# Tuning a minibinder against a DUF4440 protein, one candidate at a time

The target is a DUF4440 domain-containing protein from Cytophagales, and the sequence here may cover just one domain of it. The site combines loops, strands and part of a helix, with aromatic side chains lying near positively charged ones.

Target sequence: MKRHHFLWGVWGLLFALSTPTWAQTAAQKDQQAIMAQARAFSKAFVAKDTEKIVSFYTKDASIFPNRTKIMQGHEAIRKYWSFNAQVAHLEHKLMPEKIEIVGTTAYDYGYYKGKTQRQGKQASSWQGKYVVVWKKVQGVWKMHLDIWNSVKQ

Starting binder: MKSAKELFDEIVEAYKKGEMFLQELDAYIAEILDKLSPEELAAFAEEVREQLRRNEENGGIYSEDTEMFIEGLLQDIEEVARENEEAAQ

Predicted structure:
Amino acid sequence: MKRHHFLWGVWGLLFALSTPTWAQTAAQKDQQAIMAQARAFSKAFVAKDTEKIVSFYTKDASIFPNRTKIMQGHEAIRKYWSFNAQVAHLEHKLMPEKIEIVGTTAYDYGYYKGKTQRQGKQASSWQGKYVVVWKKVQGVWKMHLDIWNSVKQ
Amino acid sequence: MKSAKELFDEIVEAYKKGEMFLQELDAYIAEILDKLSPEELAAFAEEVREQLRRNEENGGIYSEDTEMFIEGLLQDIEEVARENEEAAQ
């Protein structure tokens, strides 16, 4: 198969081939990576996989649950994400509205929803809004600050 | 209709036993507080204050985490009552 027909435009061809294949900005790649982490977090919540959930946080992360002190570090975060065996996790979704990338830091805000079911009860749907500050740690985006509150339906 | 004491017992037991995921419980509390009349909110606030007073008198029946949750519940009740008052002006 002879591909030499494009040699006359080597500079143009290299430029054109290079540009379309990776015209995606570094910020767009980082946004996609953060969205993938958010989806994996939701999957871990449905699986009730506490250790996986904790792994999405930086070692010195802080979370800001309602009606508690600021909970800091993996041990405290693990306590927060400890789940009752009698509660089924049916659904969870993080819905980023905006992700702003600034170097190795990202500012992410949006909405969440979930559905859980206590044994012998009707399923309960719940929703809210969040702000997460992400840090890129050794090439992986992790949650560093995480605050949320419920929103009425 | 549940009494103020019945509401307190239900919410705090749900927290202590982990019967609801905490974000589910947050939404439940918000729904309850939105439906209560001004008189019912005042009665609920007073019940929660009395429960905190009894806890202190009895040497801390609740864990530190549960005490903070109850204090936060009181703050939420009082904020809703204040917001309703402002909206009526």

This 89-residue helical minibinder meets the target mainly through helix 2, the loop before it, and helix 4. Nothing here comes from an experiment: the structures and all effects on binding are computed. Each candidate is built on, and compared with, the best design so far, which I call the working design.

## 1. Glu24 to Arg

The binder's Glu24, in helix 2, hydrogen-bonds to the target's Thr116 and Ser124 and rests against Trp126. Changing it to Arg is expected to hurt badly. The binder can no longer be placed reliably, so there are no new contacts to read. A long, positive side chain probably cannot stand in for a carboxylate that accepts hydrogen bonds from hydroxyls.

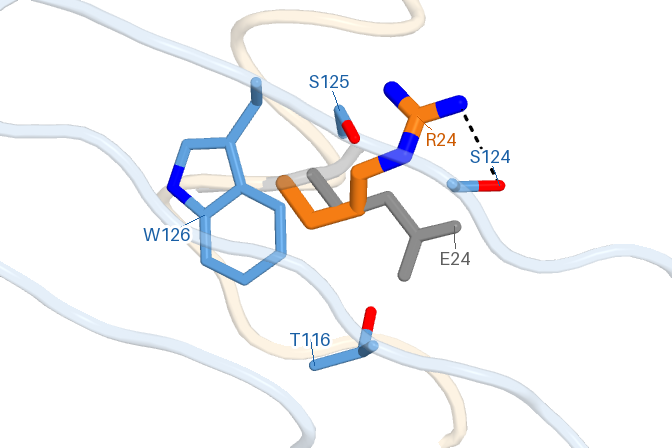
Glu24 to Arg near the target's Thr116, Ser124, Ser125 and Trp126, with the old side chain gray, the new one orange and target residues blue, as in every close-up. Here and below, any dashes link polar atoms that lie close in one sampled model; the discussion ignores those that don't recur across predictions.

## 2. Asp76 to Trp

In helix 4, the binder's Asp76 forms a salt bridge with the target's Arg67. Trp here brings a large predicted loss and leaves the binding mode uncertain. The likely cost is giving up a charge pair while also having to fit a bulky ring.

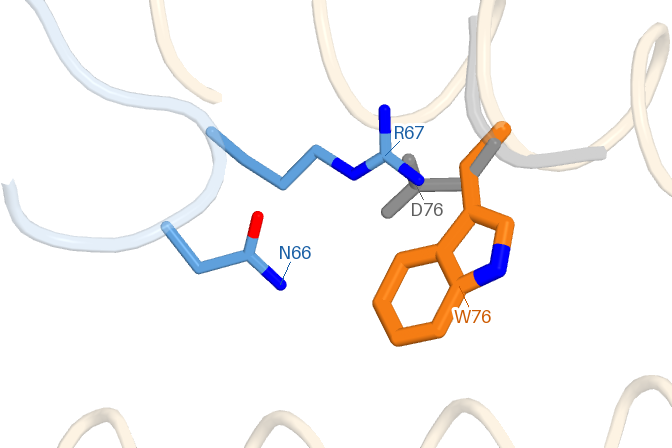
Asp76 to Trp beside the target's Asn66 and Arg67.

## 3. Glu24 to Met

This candidate puts Met in place of the binder's Glu24, the partner of target Thr116, Ser124 and Trp126. The modelled interface deteriorates sharply, with no dependable placement. Met is uncharged and similar in length to Glu, so taken with Arg it suggests that the carboxylate itself matters.

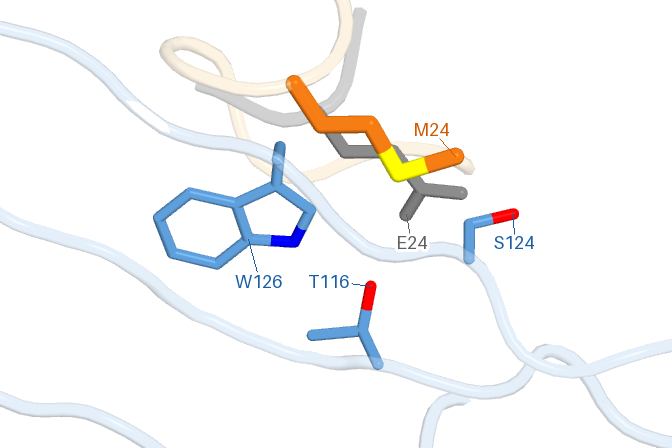
Glu24 to Met with the target's Thr116, Ser124 and Trp126.

## 4. Glu64 to Val

Glu64, in the binder's helix 4, pairs with the target's Lys69. Substituting Val is predicted to be very harmful, and no convincing complex emerges. Val cannot make that salt bridge, and its branched side chain is also less comfortable in a helix; either could contribute.

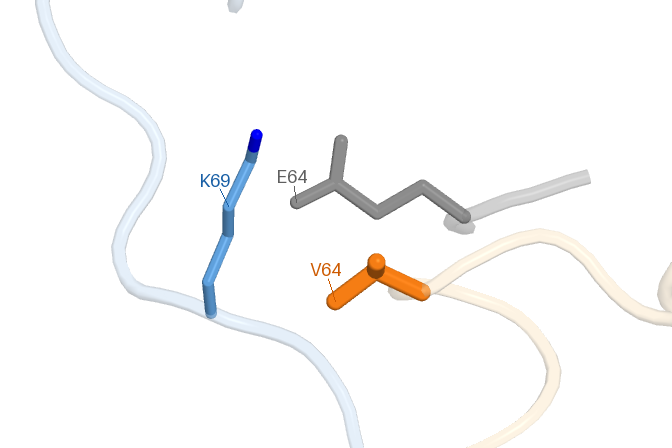
Glu64 to Val next to the target's Lys69.

## 5. Phe69 to Arg

The binder's Phe69, also in helix 4, lies against the target's Arg67. Replacing it with Arg is expected to hurt. The new side chain only grazes Arg67, and the binder moves, losing hydrogen bonds to target Asn84 and Thr116 while its Met20 and Phe21 reach target Tyr80. An aromatic ring is a good neighbour for arginine, whereas a second positive charge probably repels it.

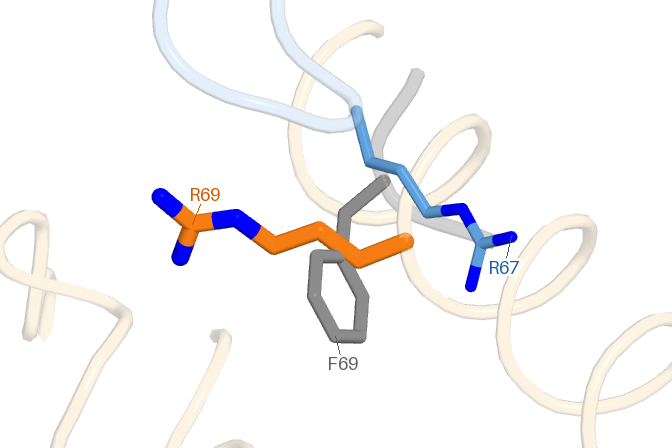
Phe69 to Arg facing the target's Arg67.

## 6. Gln23 to Asn

Gln23, in the binder's helix 2, sits against the target's Tyr112, Trp126 and Trp148. Shortening it to Asn gives a predicted gain, and this candidate becomes the working design.

The binder settles into a different position. Asn23 hydrogen-bonds to the backbone of target Tyr80 and Ser82 and nestles against Tyr80, Trp81 and Phe83. The binder's Phe21 leaves target Phe45 and Trp81 for Ser82 and Asn84. The shorter amide seems to have the right reach for the target's main chain, so removing a single methylene rearranges the interface.

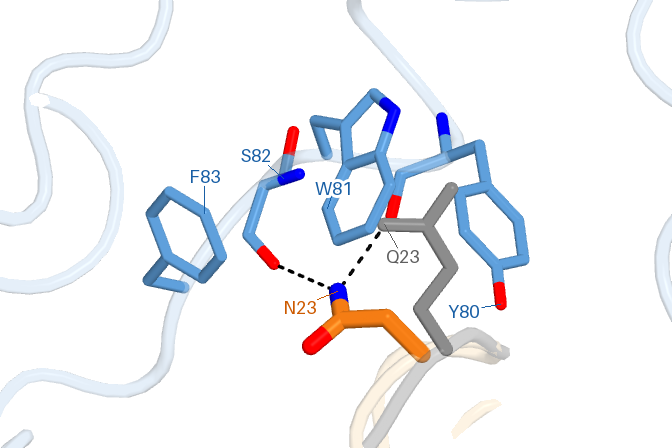
Gln23 to Asn with the target's Tyr80, Trp81, Ser82 and Phe83, the old binder laid onto the new pose.

## 7. Glu31 to His

Further along helix 2, the binder's Glu31 now touches and hydrogen-bonds to the target's Ser124. With His there, the modelled interface improves, and the substitution joins Asn23 in the working design.

His31 stays against Ser124 and hydrogen-bonds to the backbone of Ser125. Elsewhere, the binder's Glu10 and Met20 engage target Arg118, while its Asp65 loses a salt bridge to Lys69. A compact ring that offers both a flat surface and a hydrogen bond plausibly suits this strand.

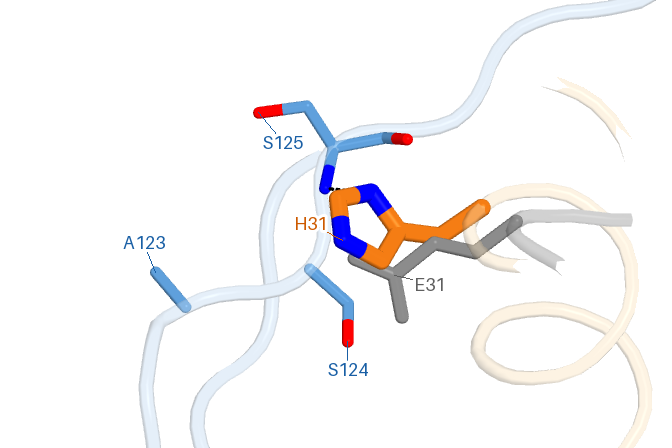
Glu31 to His alongside the target's Ala123, Ser124 and Ser125.

## 8. His31 to Lys

Here Lys replaces the binder's His31, which holds target Ser124 and Ser125. The result is a large predicted loss. Lys31 finds no lasting partner, the binder shifts, and its Phe21 slides back toward target Phe45 and Trp81. Both Glu and His hydrogen-bond to this strand; Lys may be too long and flexible, or its charge may be unwelcome on an already basic surface.

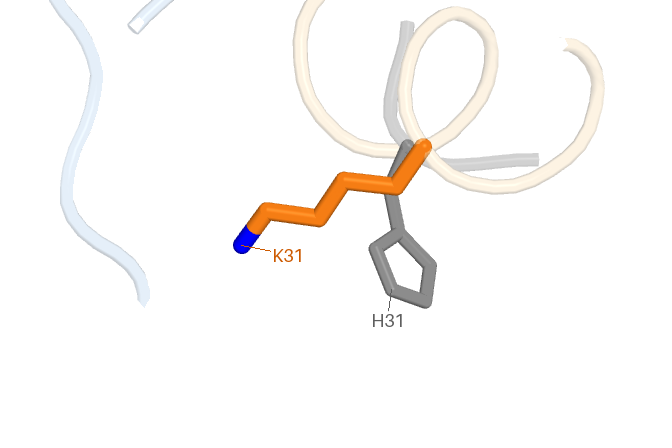
His31 to Lys, with the old binder laid onto the new pose and no target residue close enough to draw.

## 9. Leu73 to Ala

Leu73, in the binder's helix 4, only brushes the target's Arg67. Trimming it to Ala is predicted to be very harmful. Ala73 is just as marginal a contact, yet the binder's Glu24 loses touch with target Phe83 and His89. The local contacts don't explain this; perhaps Leu73 supports the packing of the binder's own helices.

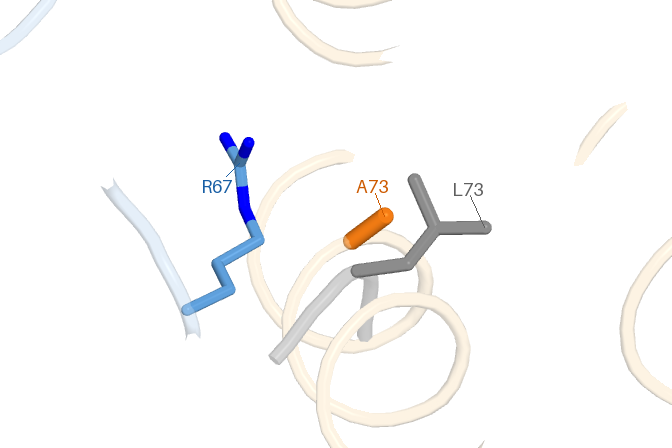
Leu73 to Ala near the target's Arg67.

## 10. Phe21 to Trp

From the loop before helix 2, the binder's Phe21 lies along target Ser82, Phe83 and Asn84. Enlarging it to Trp is expected to hurt severely. No trustworthy arrangement of the complex remains, possibly because the larger ring does not fit the space.

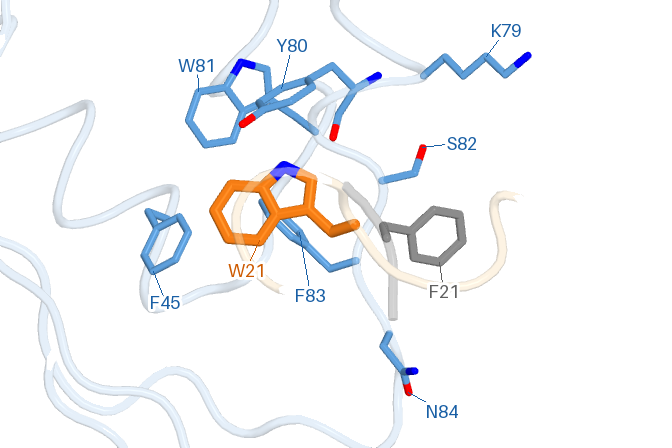
Phe21 to Trp among the target's Phe45, Lys79, Tyr80, Trp81, Ser82, Phe83 and Asn84.

## 11. Glu19 to Val

In the same loop, the binder's Glu19 hydrogen-bonds through its backbone to target Asn84. Val is predicted to be harmless but no better, so the working design keeps Glu. Val19 makes the same bond, which makes sense for an interaction that uses only the main chain.

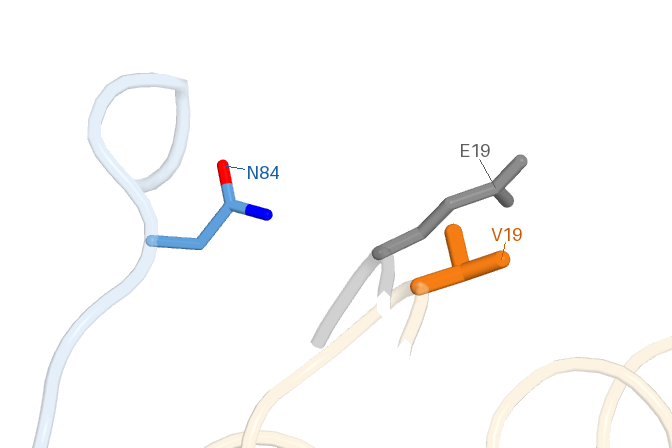
Glu19 to Val beside the target's Asn84.

## 12. Gly72 to Asp

Gly72, in the binder's helix 4, is only just within reach of the target's Arg67. When it becomes Asp, the modelled interface deteriorates. Asp72 touches Arg67 without forming a salt bridge, and the binder's Met68 loses contact with target Thr68 and Lys69. The added side chain probably crowds a close approach, outweighing any attraction between the charges.

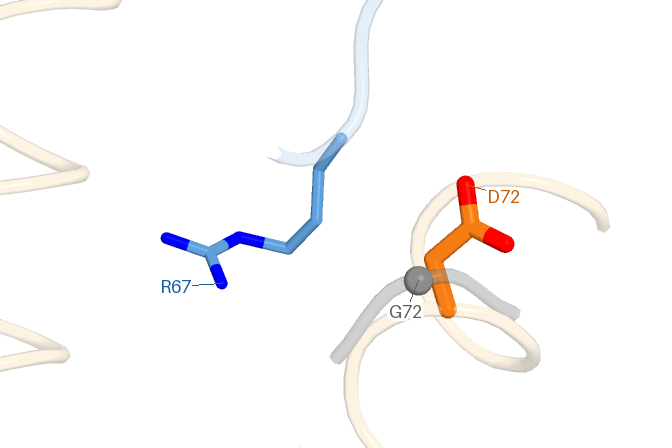
Gly72 to Asp facing the target's Arg67.

## 13. Leu22 to Phe and Asn23 to Gln

These substitutions alter neighbours in the binder's helix 2: Leu22 leans on target Tyr80, and Asn23 bonds to the backbone of Tyr80 and Ser82. Together they produce a large predicted loss.

Phe22 still meets Tyr80, but Gln23 returns to Tyr112, Trp126 and Trp148, and the binder moves back toward its starting arrangement. Losing the Asn23 hydrogen bonds is a likely cause, consistent with candidate 6, though the share due to Phe22 cannot be separated.

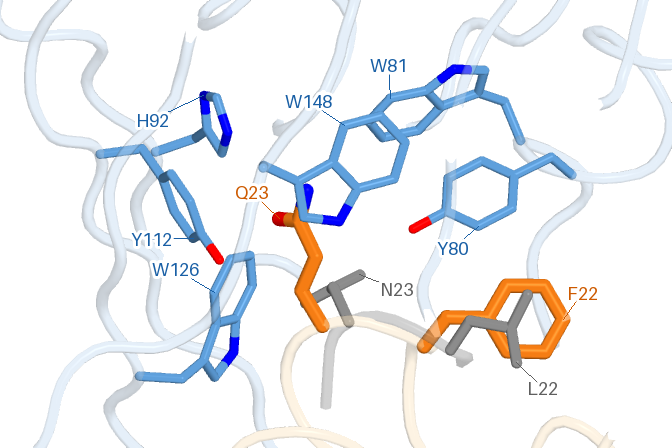
Leu22 to Phe and Asn23 to Gln with the target's Tyr80, Trp81, His92, Tyr112, Trp126 and Trp148, the old binder laid onto the new pose.

## 14. Asp9 to Asn and Glu19 to Thr

The binder's Asp9, in helix 1, has no persistent target contact, while Glu19 has its backbone bond to target Asn84. Changing them to Asn and Thr respectively is predicted to be helpful, and both enter the working design.

Neither new residue holds onto the target. Instead, the binder's Glu24 pairs with target Arg118 as Glu10 and Met20 let go, and its Asp65 regains Lys69. The effect looks indirect, perhaps a redistribution of salt bridges after two negative charges are removed, and neither substitution can be credited alone.

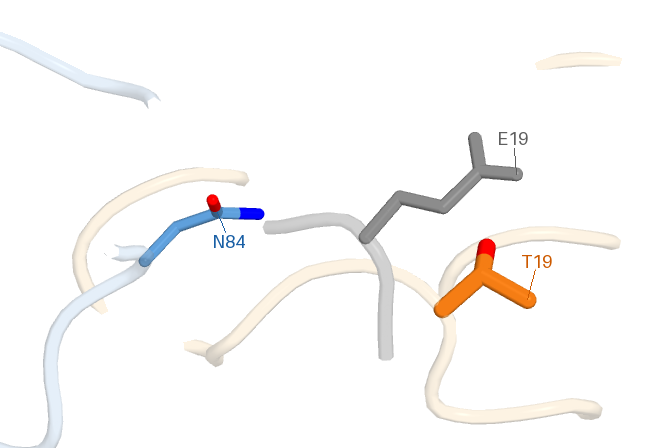
Glu19 to Thr near the target's Asn84.

## 15. Ala27 to Asn and Met68 to Tyr

The binder's Ala27, in helix 2, touches target Trp126, and its Met68, in helix 4, covers Thr68 and Lys69. With Asn and Tyr in their places, the modelled interface is about as good as before, and neither is kept. Asn27 still touches Trp126, while Tyr68 extends to Arg67 as well. Both positions may have some room, unless opposing effects cancel.

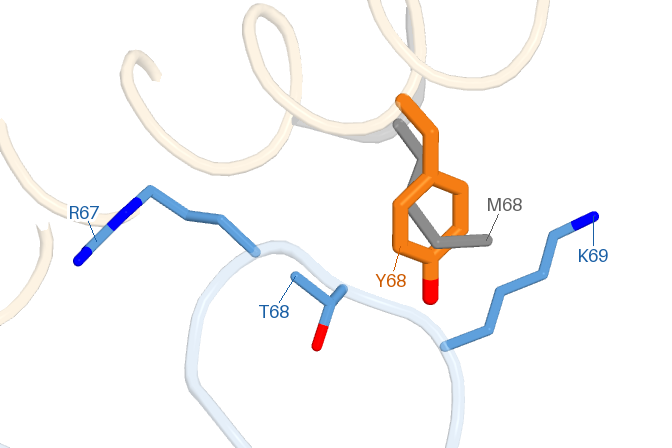
Met68 to Tyr with the target's Arg67, Thr68 and Lys69.

## 16. Leu22 to Tyr

This time the binder's Leu22, resting on target Tyr80, changes alone, to Tyr. That is expected to hurt a great deal, even though Tyr22 keeps Tyr80 and adds Met71. The contacts give no clear reason, but Phe22 also appears in a large predicted loss, so an aromatic ring may be too bulky here.

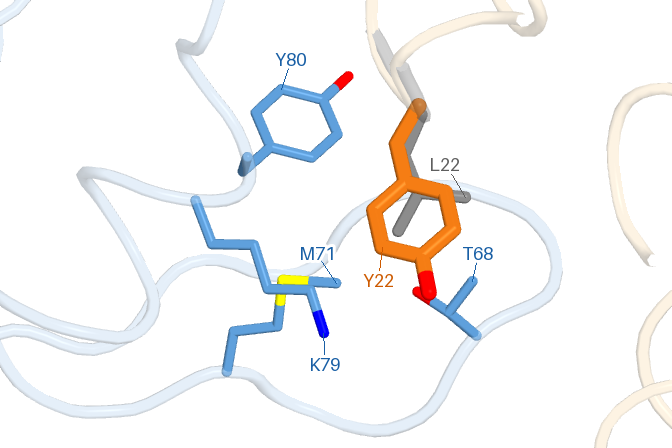
Leu22 to Tyr amid the target's Thr68, Met71, Lys79 and Tyr80.

## The resulting design

The best design overall is candidate 14, carrying Asp9 to Asn, Glu19 to Thr, Gln23 to Asn and Glu31 to His. It shows a large predicted gain over the start, and its interface is modelled with confidence.

Final binder: MKSAKELFNEIVEAYKKGTMFLNELDAYIAHILDKLSPEELAAFAEEVREQLRRNEENGGIYSEDTEMFIEGLLQDIEEVARENEEAAQ

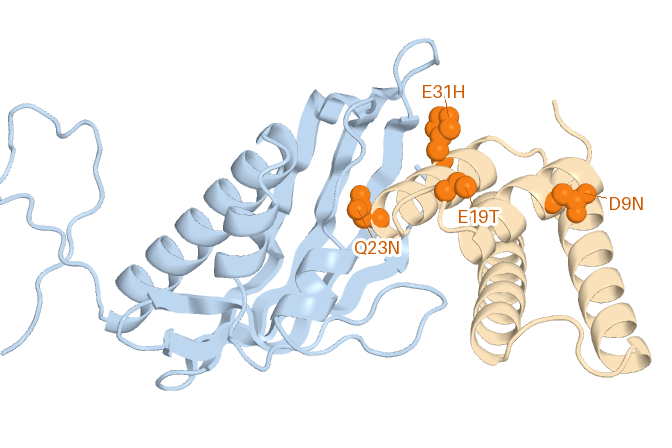
The whole final complex, with the target pale blue, the binder pale orange and side chains that differ from the start as orange spheres.

## What this target wants from a binder

Around helix 2, the predictions favor compact polar side chains that reach the target's backbone: Asn23 for Tyr80 and Ser82, and His31 for Ser125. They favor Phe21 and Leu22 against the target's Tyr80 to Asn84 stretch, and Glu24 over Arg or Met, as tested in the starting arrangement. The binder's Asp26 and Asp34 also pair with target Arg67 and Lys152, though neither is varied.

On helix 4, they favor acidic residues near the target's positive charges: Asp76 for Arg67, and Glu64 and Asp65 near Lys69. Phe69 should stay against Arg67, with Gly72 leaving room and Leu73 retained despite its minimal contact.

Binder position 19 appears tolerant, and 27 and 68 may be. The predictions argue against Arg or Lys at 24, 31 and 69 where tried, against larger rings at 21 and 22, and against assuming that an extra contact means a better interface.